Client: The feature that stands out at this site is an exposed arginine on the target, met by acidic side chains from the binder. The target is the ribosomal RNA large subunit methyltransferase E of Candidatus Kentron sp. TC, and the binder is a small helical protein. Here are both starting chains.
Target: MRASNSNPYRTTSRRNDPFVKKAKEAGYRSRAAYKLLEIDQRDHLFRLGDTVVDLGAAPGGWSQVAKEKIGKKGLVIAIDMLPIKPIHGVVSLKGDMRDRRMQNQILELLAGDAARVVISDMAPNISGSSVLDQPKILHVAESAFEAGIRFLAPGGDFLVKVFQGEGFDAFVSTVRCSFTKTHIRKPKASRPSSREVYILGLGLSSNA
Starting binder: MPMTVEEIEERAKKLNLSGLQKLLREVVKEARKARERGDSEAVALFEQQAEAVDREIDRRLREMRSAQ

Here is the predicted structure of the unmutated complex.
Amino acid sequence: MRASNSNPYRTTSRRNDPFVKKAKEAGYRSRAAYKLLEIDQRDHLFRLGDTVVDLGAAPGGWSQVAKEKIGKKGLVIAIDMLPIKPIHGVVSLKGDMRDRRMQNQILELLAGDAARVVISDMAPNISGSSVLDQPKILHVAESAFEAGIRFLAPGGDFLVKVFQGEGFDAFVSTVRCSFTKTHIRKPKASRPSSREVYILGLGLSSNA
Amino acid sequence: MPMTVEEIEERAKKLNLSGLQKLLREVVKEARKARERGDSEAVALFEQQAEAVDREIDRRLREMRSAQ
């Protein structure tokens, strides 16, 4: 039993959460699928035939959504330190996406092409202390951005979970410098009390 | 003849981010080809080249964060 609903880093809840029930009924592995579905509906993130890299993909809800939206000819490459139960039409890797050898394996799977979309719904293990948690959370988002830069095509799109707090504005500024357009999204499937938001970078710039 | 690591470093400094990304993809592709043909010396060279390109990408990203 959780002691408080006021934890600003909480990204999921088991108590009275209709999205958990919807996910189970629809065959999605996690309620996080509905956050991505909402963003895609608004921003038209996925296109048929896309190549997508899903960083921190376990258990696979975002990879399921991405694969549905990009169709049979599209490619999803999913990576997590945790095992990902196989998803039809999704290529899975087990490893740390910060590891350079793992990143090179992703690049090899891309076969000289680039990803049009990189997505990340990663969060670190939360201690419950904002002093300890915020640096870890920001570091995960920054790592996803840095890995995404290696995989993304010019003009490609980037989506990352992050939490508002210390260092957030600087990270948003970094994304804005790299993308033609940047949005901050708060899906309805996210808890209102959570500081969780999603930064969407549209159109990776050729500059720098 | 493949470029030396020093030649890759020099080229990387002249590229924009898009060019760096393309160069990284090209070098990783060459490492895969060398691995498939069993050319361990070429694999080592291309991996060192990829490391050099990655160092320049990291440098550019650090500069972006410092400018905040």
Which arginine is it, and what surrounds it?

Consultant: It is the target's R100. In the starting model, the binder's D54 and D58, both on its third helix, form salt bridges with R100 and with the target's R150. Further along that helix, L61 packs on the target's E146 and I149, and R65 pairs with E146. The second helix brings L17, L24 and V28 against the target's I149, L107 and neighbouring residues, while R35 forms a salt bridge with the target's E108. Everything here, from the shapes of the complexes to the verdicts on binding, is computed; none of it has been measured.

Client: Start with L17T/I57D. L17, on the second helix, packs on the target's I149 and A208. I57, on the third, only grazes I149 and R150. Is binding gained or reduced with this pair?

Consultant: Reduced, and by a large margin, in the prediction. The best design so far stays as it was. The model finds no dependable placement for either new side chain, so there are no contacts to interpret. Both replacements put a more polar group where a greasy one sat, which may contribute, but the pair can't say which matters more.

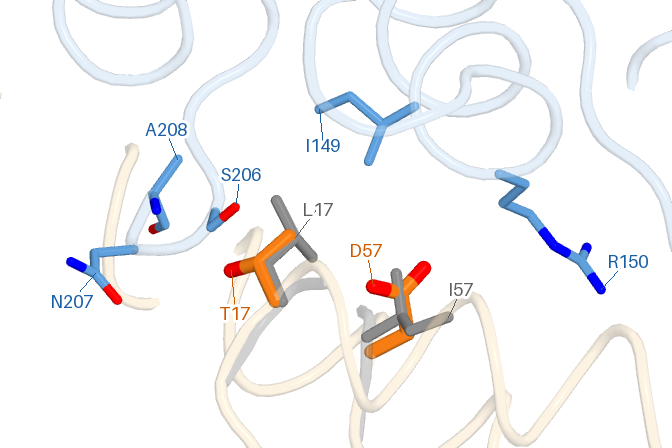
L17T from the L17T/I57D design, with the old side chain in gray, the new one in orange and target residues including I149, S206 and A208 in blue. Only one of the repeated predictions is pictured each time, with dashes for its possible hydrogen bonds; the text follows the consensus of the predictions, so the two can differ.

Client: Take position 17 alone, then, with L17Y. The leucine there packs on the target's I149 and A208. Would you expect the tyrosine to help this binder engage the target?

Consultant: No, it is predicted to hinder engagement badly, so the leucine stays. Tyrosine is larger than leucine and carries a hydroxyl, and either trait could be unwelcome here. That is only an inference, because the modelled position of the new ring can't be trusted.

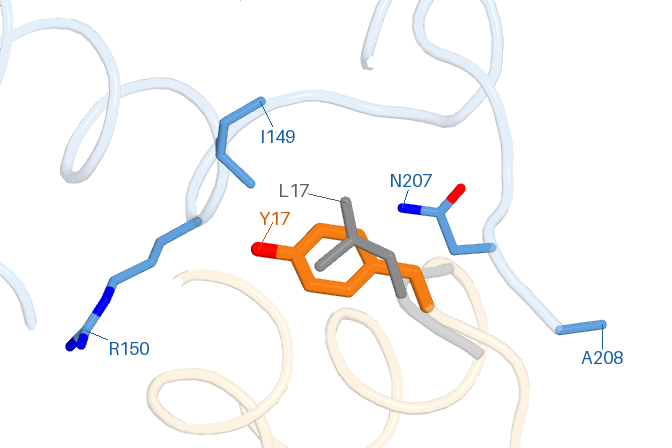
L17Y beside the target's I149, R150, N207 and A208.

Client: Now M64I, near the end of the third helix. M64 lies at the edge of the target's F145, T174, C177 and S178, with only slight contact. If we make this replacement, do we lose affinity?

Consultant: No, the prediction is a gain, and M64I is carried forward. I64 packs on the target's T174. A likely reason is that isoleucine, compact and still hydrophobic, settles against this patch better than the long, flexible methionine.

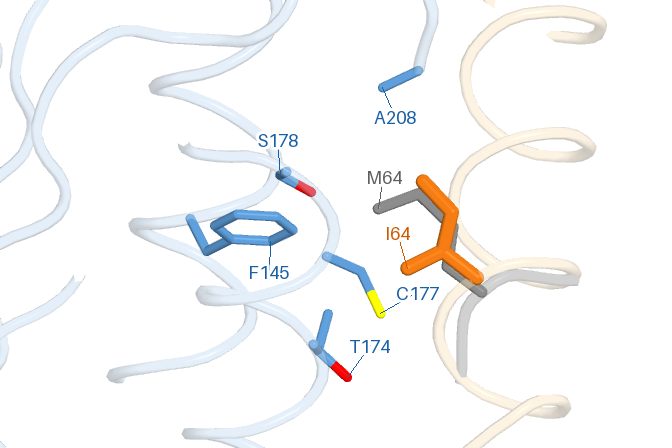
M64I beside the target's F145, T174, C177 and S178.

Client: Next, R25K/R32I on the second helix. R25 packs on the target's A114, and R32 lies against the target's E108. Is this variant a stronger binder?

Consultant: No, it is predicted to be a much weaker one, and neither replacement is kept. The model gives no reliable position for K25 or I32. R32I does remove a positive charge beside the acidic E108, a plausible cost, but R25K changes at the same time and the two can't be separated.

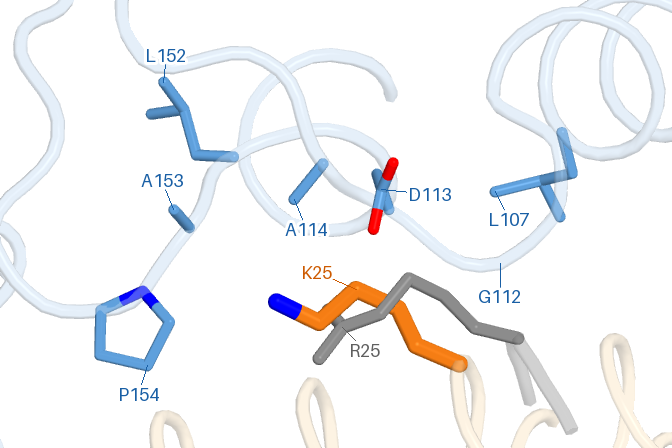
R25K from the R25K/R32I design, beside target residues including L107, G112, A114 and P154.

Client: What about L17M/R25L? L17 packs on the target's I149 and A208, and its backbone hydrogen-bonds with the backbone of A208. R25 packs on A114. Describe how this variant binds compared with the best design so far.

Consultant: It is expected to bind far more weakly, so the best design so far is unchanged. Neither new side chain has a trustworthy modelled position, and the contacts therefore don't explain the drop. Methionine is hydrophobic like leucine, and R25L gives up a positive charge, but the design doesn't reveal which replacement does the harm.

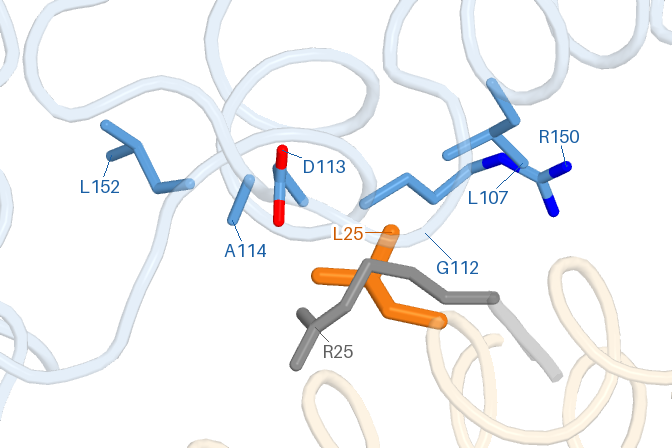
R25L from the L17M/R25L design, beside target residues including L107, D113, A114 and L152.

Client: Then D54N, at the arginines we began with. D54 packs on the target's R100 and forms salt bridges with R100 and R150. Is binding gained or reduced when that charge goes?

Consultant: Gained, according to the prediction, and D54N is carried forward. N54 still packs on R100, and it hydrogen-bonds to R150 through both its side chain and its backbone. Elsewhere, the binder's E51 now forms a salt bridge with R100, and I57 packs on R150. Perhaps the neutral amide serves well here because E51 and D58 still supply negative charge to the arginines.

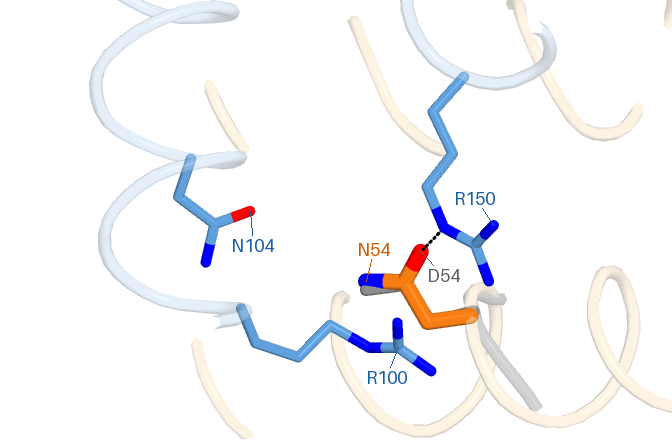
D54N beside the target's R100, N104 and R150.

Client: Consider S18F/R65K. S18, on the second helix, packs on the target's S206. R65, on the third, forms a salt bridge with E146. Would you expect this pair to help the binder engage the target?

Consultant: Yes, the pair is predicted to help, and both replacements are carried forward. F18 spreads over the target's P154, L204, S205 and S206, while K65 keeps its positive charge but pairs with E142 instead of E146. The broad aromatic ring offers far more surface than serine, a likely source of the gain, though this design alone can't divide the credit.

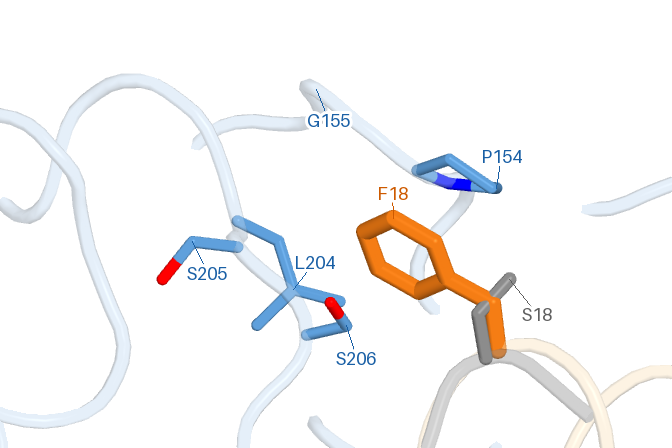
S18F from the S18F/R65K design, beside the target's P154, G155, L204, S205 and S206.

Client: Just before that helix, in the loop, is N16, which makes only marginal contact with the target's S206. If we make N16D, do we lose affinity?

Consultant: No, affinity is predicted to hold, with no real gain either, so N16 stays. D16 packs on S206, L17 also reaches S206, and L61 touches the target's F145. These extra contacts bring no predicted benefit, and the model doesn't show why.

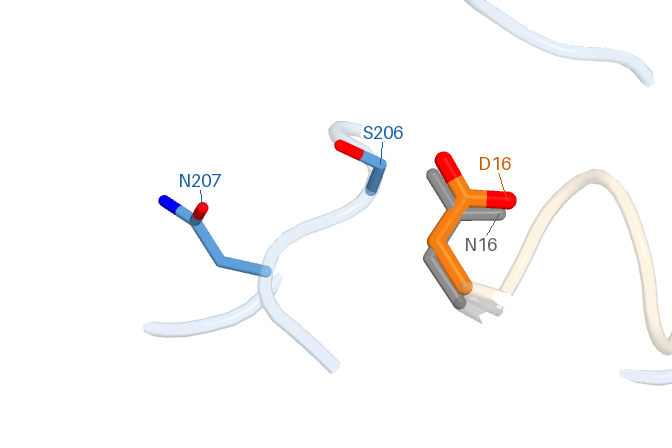
N16D beside the target's S206 and N207.

Client: Try R32K/R60K. R32 packs on the target's E108, and R60, on the third helix, has no lasting contact with the target. Is this variant a stronger binder?

Consultant: No, it is predicted to bind about as well, and the best design so far stands. K32 still packs on E108, and K60 remains without a partner. Both replacements preserve positive charge, which probably explains how little changes.

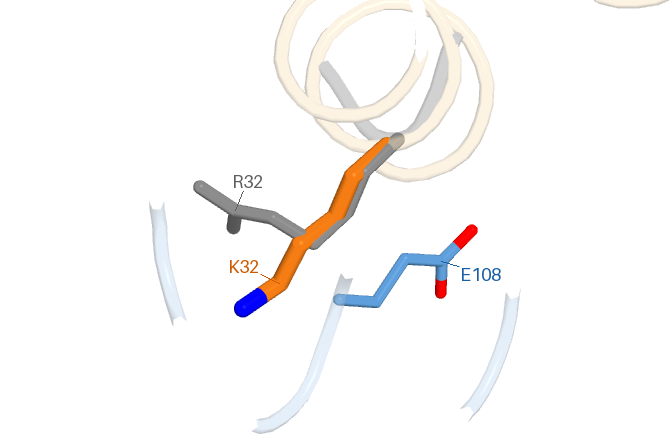
R32K from the R32K/R60K design, beside the target's E108.

Client: Now R32K/Q68A. R32 packs on E108 as before, and Q68, in the loop at the binder's end, packs on the target's S173 and T174. How does this one compare with the best design so far?

Consultant: It is modelled as binding just as well, so nothing is carried forward. K32 keeps to E108, and A68 still packs on S173 and T174. R25 also reaches the target's G112, and V28 its N104. Glutamine's polar end seems dispensable here, since the small alanine keeps the same neighbours.

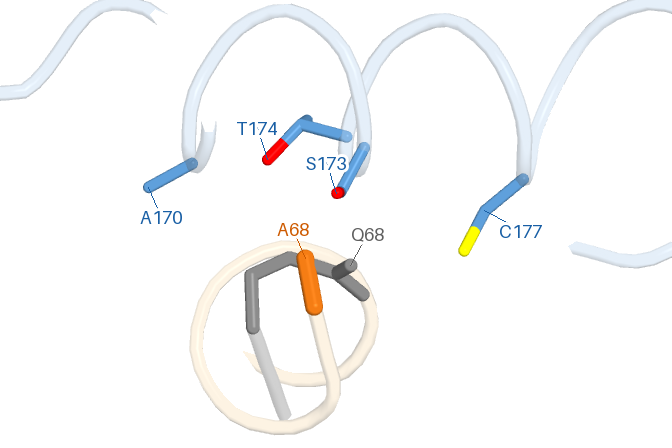
Q68A from the R32K/Q68A design, beside the target's A170, S173, T174 and C177.

Client: Back to position 64, with I64H. The isoleucine packs on the target's T174 and C177. Is binding gained or reduced with histidine?

Consultant: Reduced, in the prediction, so I64 stays. H64 makes only light contact with the target's C177, N207 and A208, and its packing on T174 is gone. Histidine is more polar than isoleucine and probably suits this patch less well.

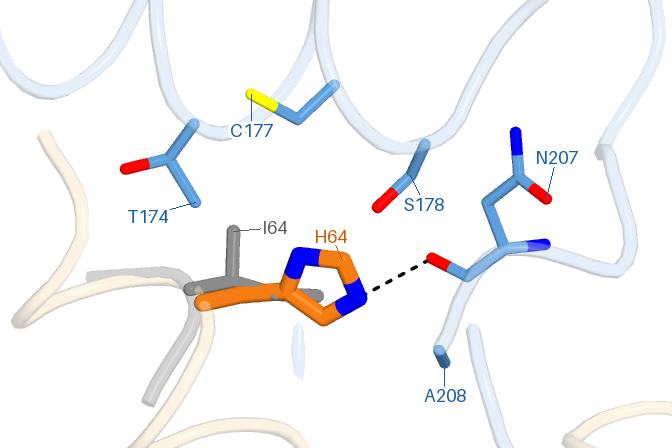
I64H beside the target's T174, C177, S178, N207 and A208.

Client: V43, on the third helix, has no steady contact with the target. Would you expect V43A to help this binder engage it?

Consultant: No, predicted engagement seems unaffected, and V43 is kept. A43 has no steady contact either. L17 packs on the target's S206 and the side chain of R32 hydrogen-bonds to the backbone of E108, yet neither shifts the verdict. A trimmed side chain away from the interface would be expected to matter little.

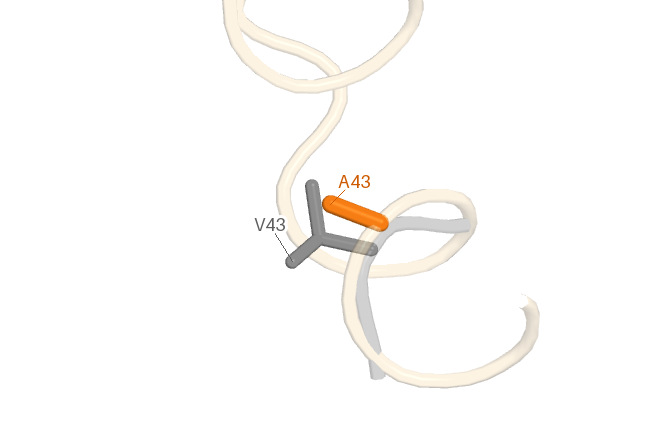
V43A, with no target residue close enough to be drawn.

Client: S66, also on the third helix, has no steady target contact. If we make S66E, do we lose affinity?

Consultant: No, affinity is expected to be kept, and S66 remains. E66 finds no steady partner, so its added charge probably has little to act on. L17 meets S206 and L61 meets F145, again without a predicted gain.

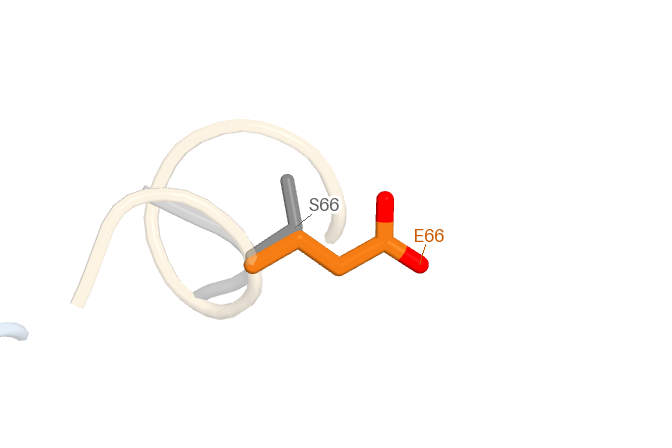
S66E, with no target residue close enough to be drawn.

Client: Position 18 next. F18 packs on the target's P154, L204, S205 and S206. Is the F18Q variant a stronger binder?

Consultant: No, it is predicted to be a weaker one, so F18 stays. Q18 packs only on P154. Glutamine is polar and lacks the broad ring, which likely accounts for the loss. Because nothing else changes, this comparison does isolate the value of phenylalanine over glutamine.

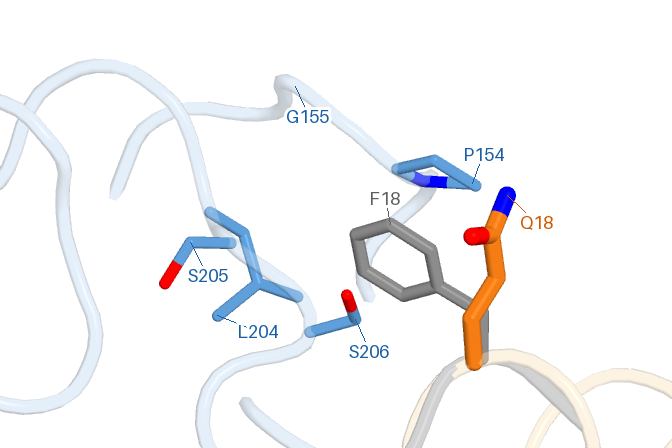
F18Q beside the target's P154, G155, L204, S205 and S206.

Client: R32K/A50V pairs the E108 neighbour, R32, with A50, a third-helix residue that has no steady target contact. Describe its binding against the best design so far.

Consultant: The two are predicted to bind about equally, so neither replacement is adopted. K32 stays on E108, and V50 just grazes the target's N104. L17 packs on S206, while N54 loses its backbone hydrogen bond to R150. Valine adds a little bulk, but apparently too little contact to matter.

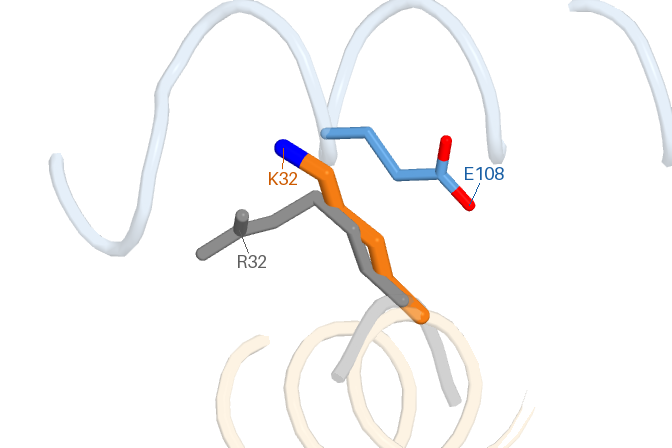
R32K from the R32K/A50V design, beside the target's E108.

Client: R37, on the second helix, has no steady contact with the target. Is binding gained or reduced with R37A?

Consultant: Neither; it is predicted to be unchanged, and R37 stays. A37 is equally uninvolved, so losing this charge probably costs little. L17 packs on S206, R25 on G112 and L61 on F145, with no visible benefit.

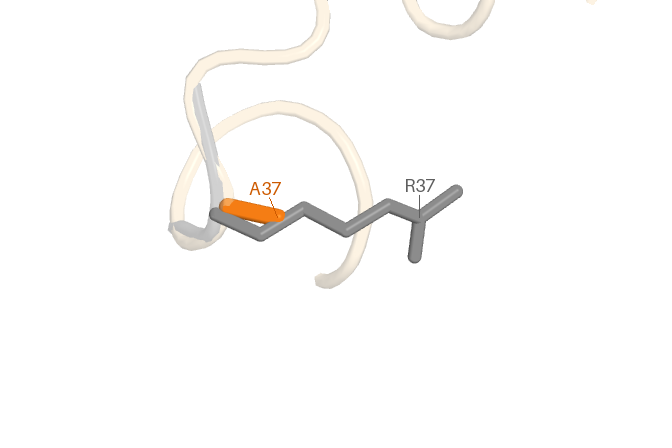
R37A, with no target residue close enough to be drawn.

Client: And R32K by itself, where the arginine packs on E108? Would you expect it to help?

Consultant: No, predicted engagement is about the same, and R32 is retained. K32 packs on E108 too, and L17 adds contact with S206. Either positive side chain seems to suit this acidic neighbour.

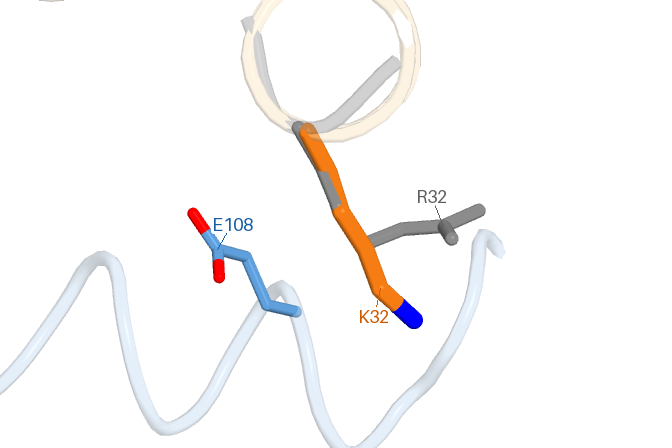
R32K beside the target's E108.

Client: Which design comes out on top, then?

Consultant: The one carrying S18F, D54N, M64I and R65K, which is predicted to be far better than the starting binder.
Final binder: MPMTVEEIEERAKKLNLFGLQKLLREVVKEARKARERGDSEAVALFEQQAEAVNREIDRRLREIKSAQ

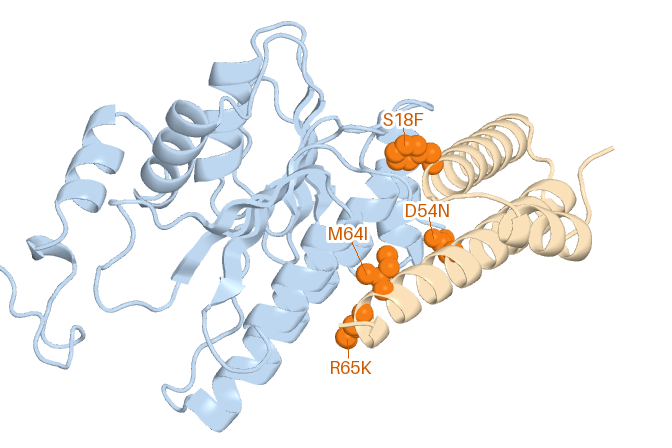
The whole final complex, with the target in pale blue, the binder in pale orange and the side chains that differ from the start as orange spheres.

Client: So what does this target want from a binder?

Consultant: The predictions favor a hydrophobic core with charge placed around it. At position 17 they favor leucine, beside the target's I149: every design that replaces it falls sharply, though only tyrosine is tried alone. At 18 they favor a broad aromatic over P154 and L204 to S206; phenylalanine clearly beats glutamine, while its gain over serine arrives together with R65K. At 64, by T174 and C177, isoleucine is preferred to both methionine and histidine.

Around the target's R100 and R150, acids at 51 and 58 fit the charges, while 54 does better as asparagine than as aspartate. Facing E108, position 32 accepts arginine or lysine, and R35 adds a salt bridge. Lysine at 65 can pair with E142, but its own contribution is unresolved. Q21, L24, V28 and L61 also make contacts worth preserving, though no design tests them directly.

What the predictions advise against is disturbing L17, or putting polar groups at 18 or 64. Caution also suits R25, and a greasy residue at 32, since the designs that try these changes fail badly, but always with another replacement alongside. Positions 16, 37, 43 and 66 tolerate the single changes tried, so they offer freedom more than improvement. Extra contacts alone are a poor guide too: L17 reaches S206 in several designs that are predicted to bind no better.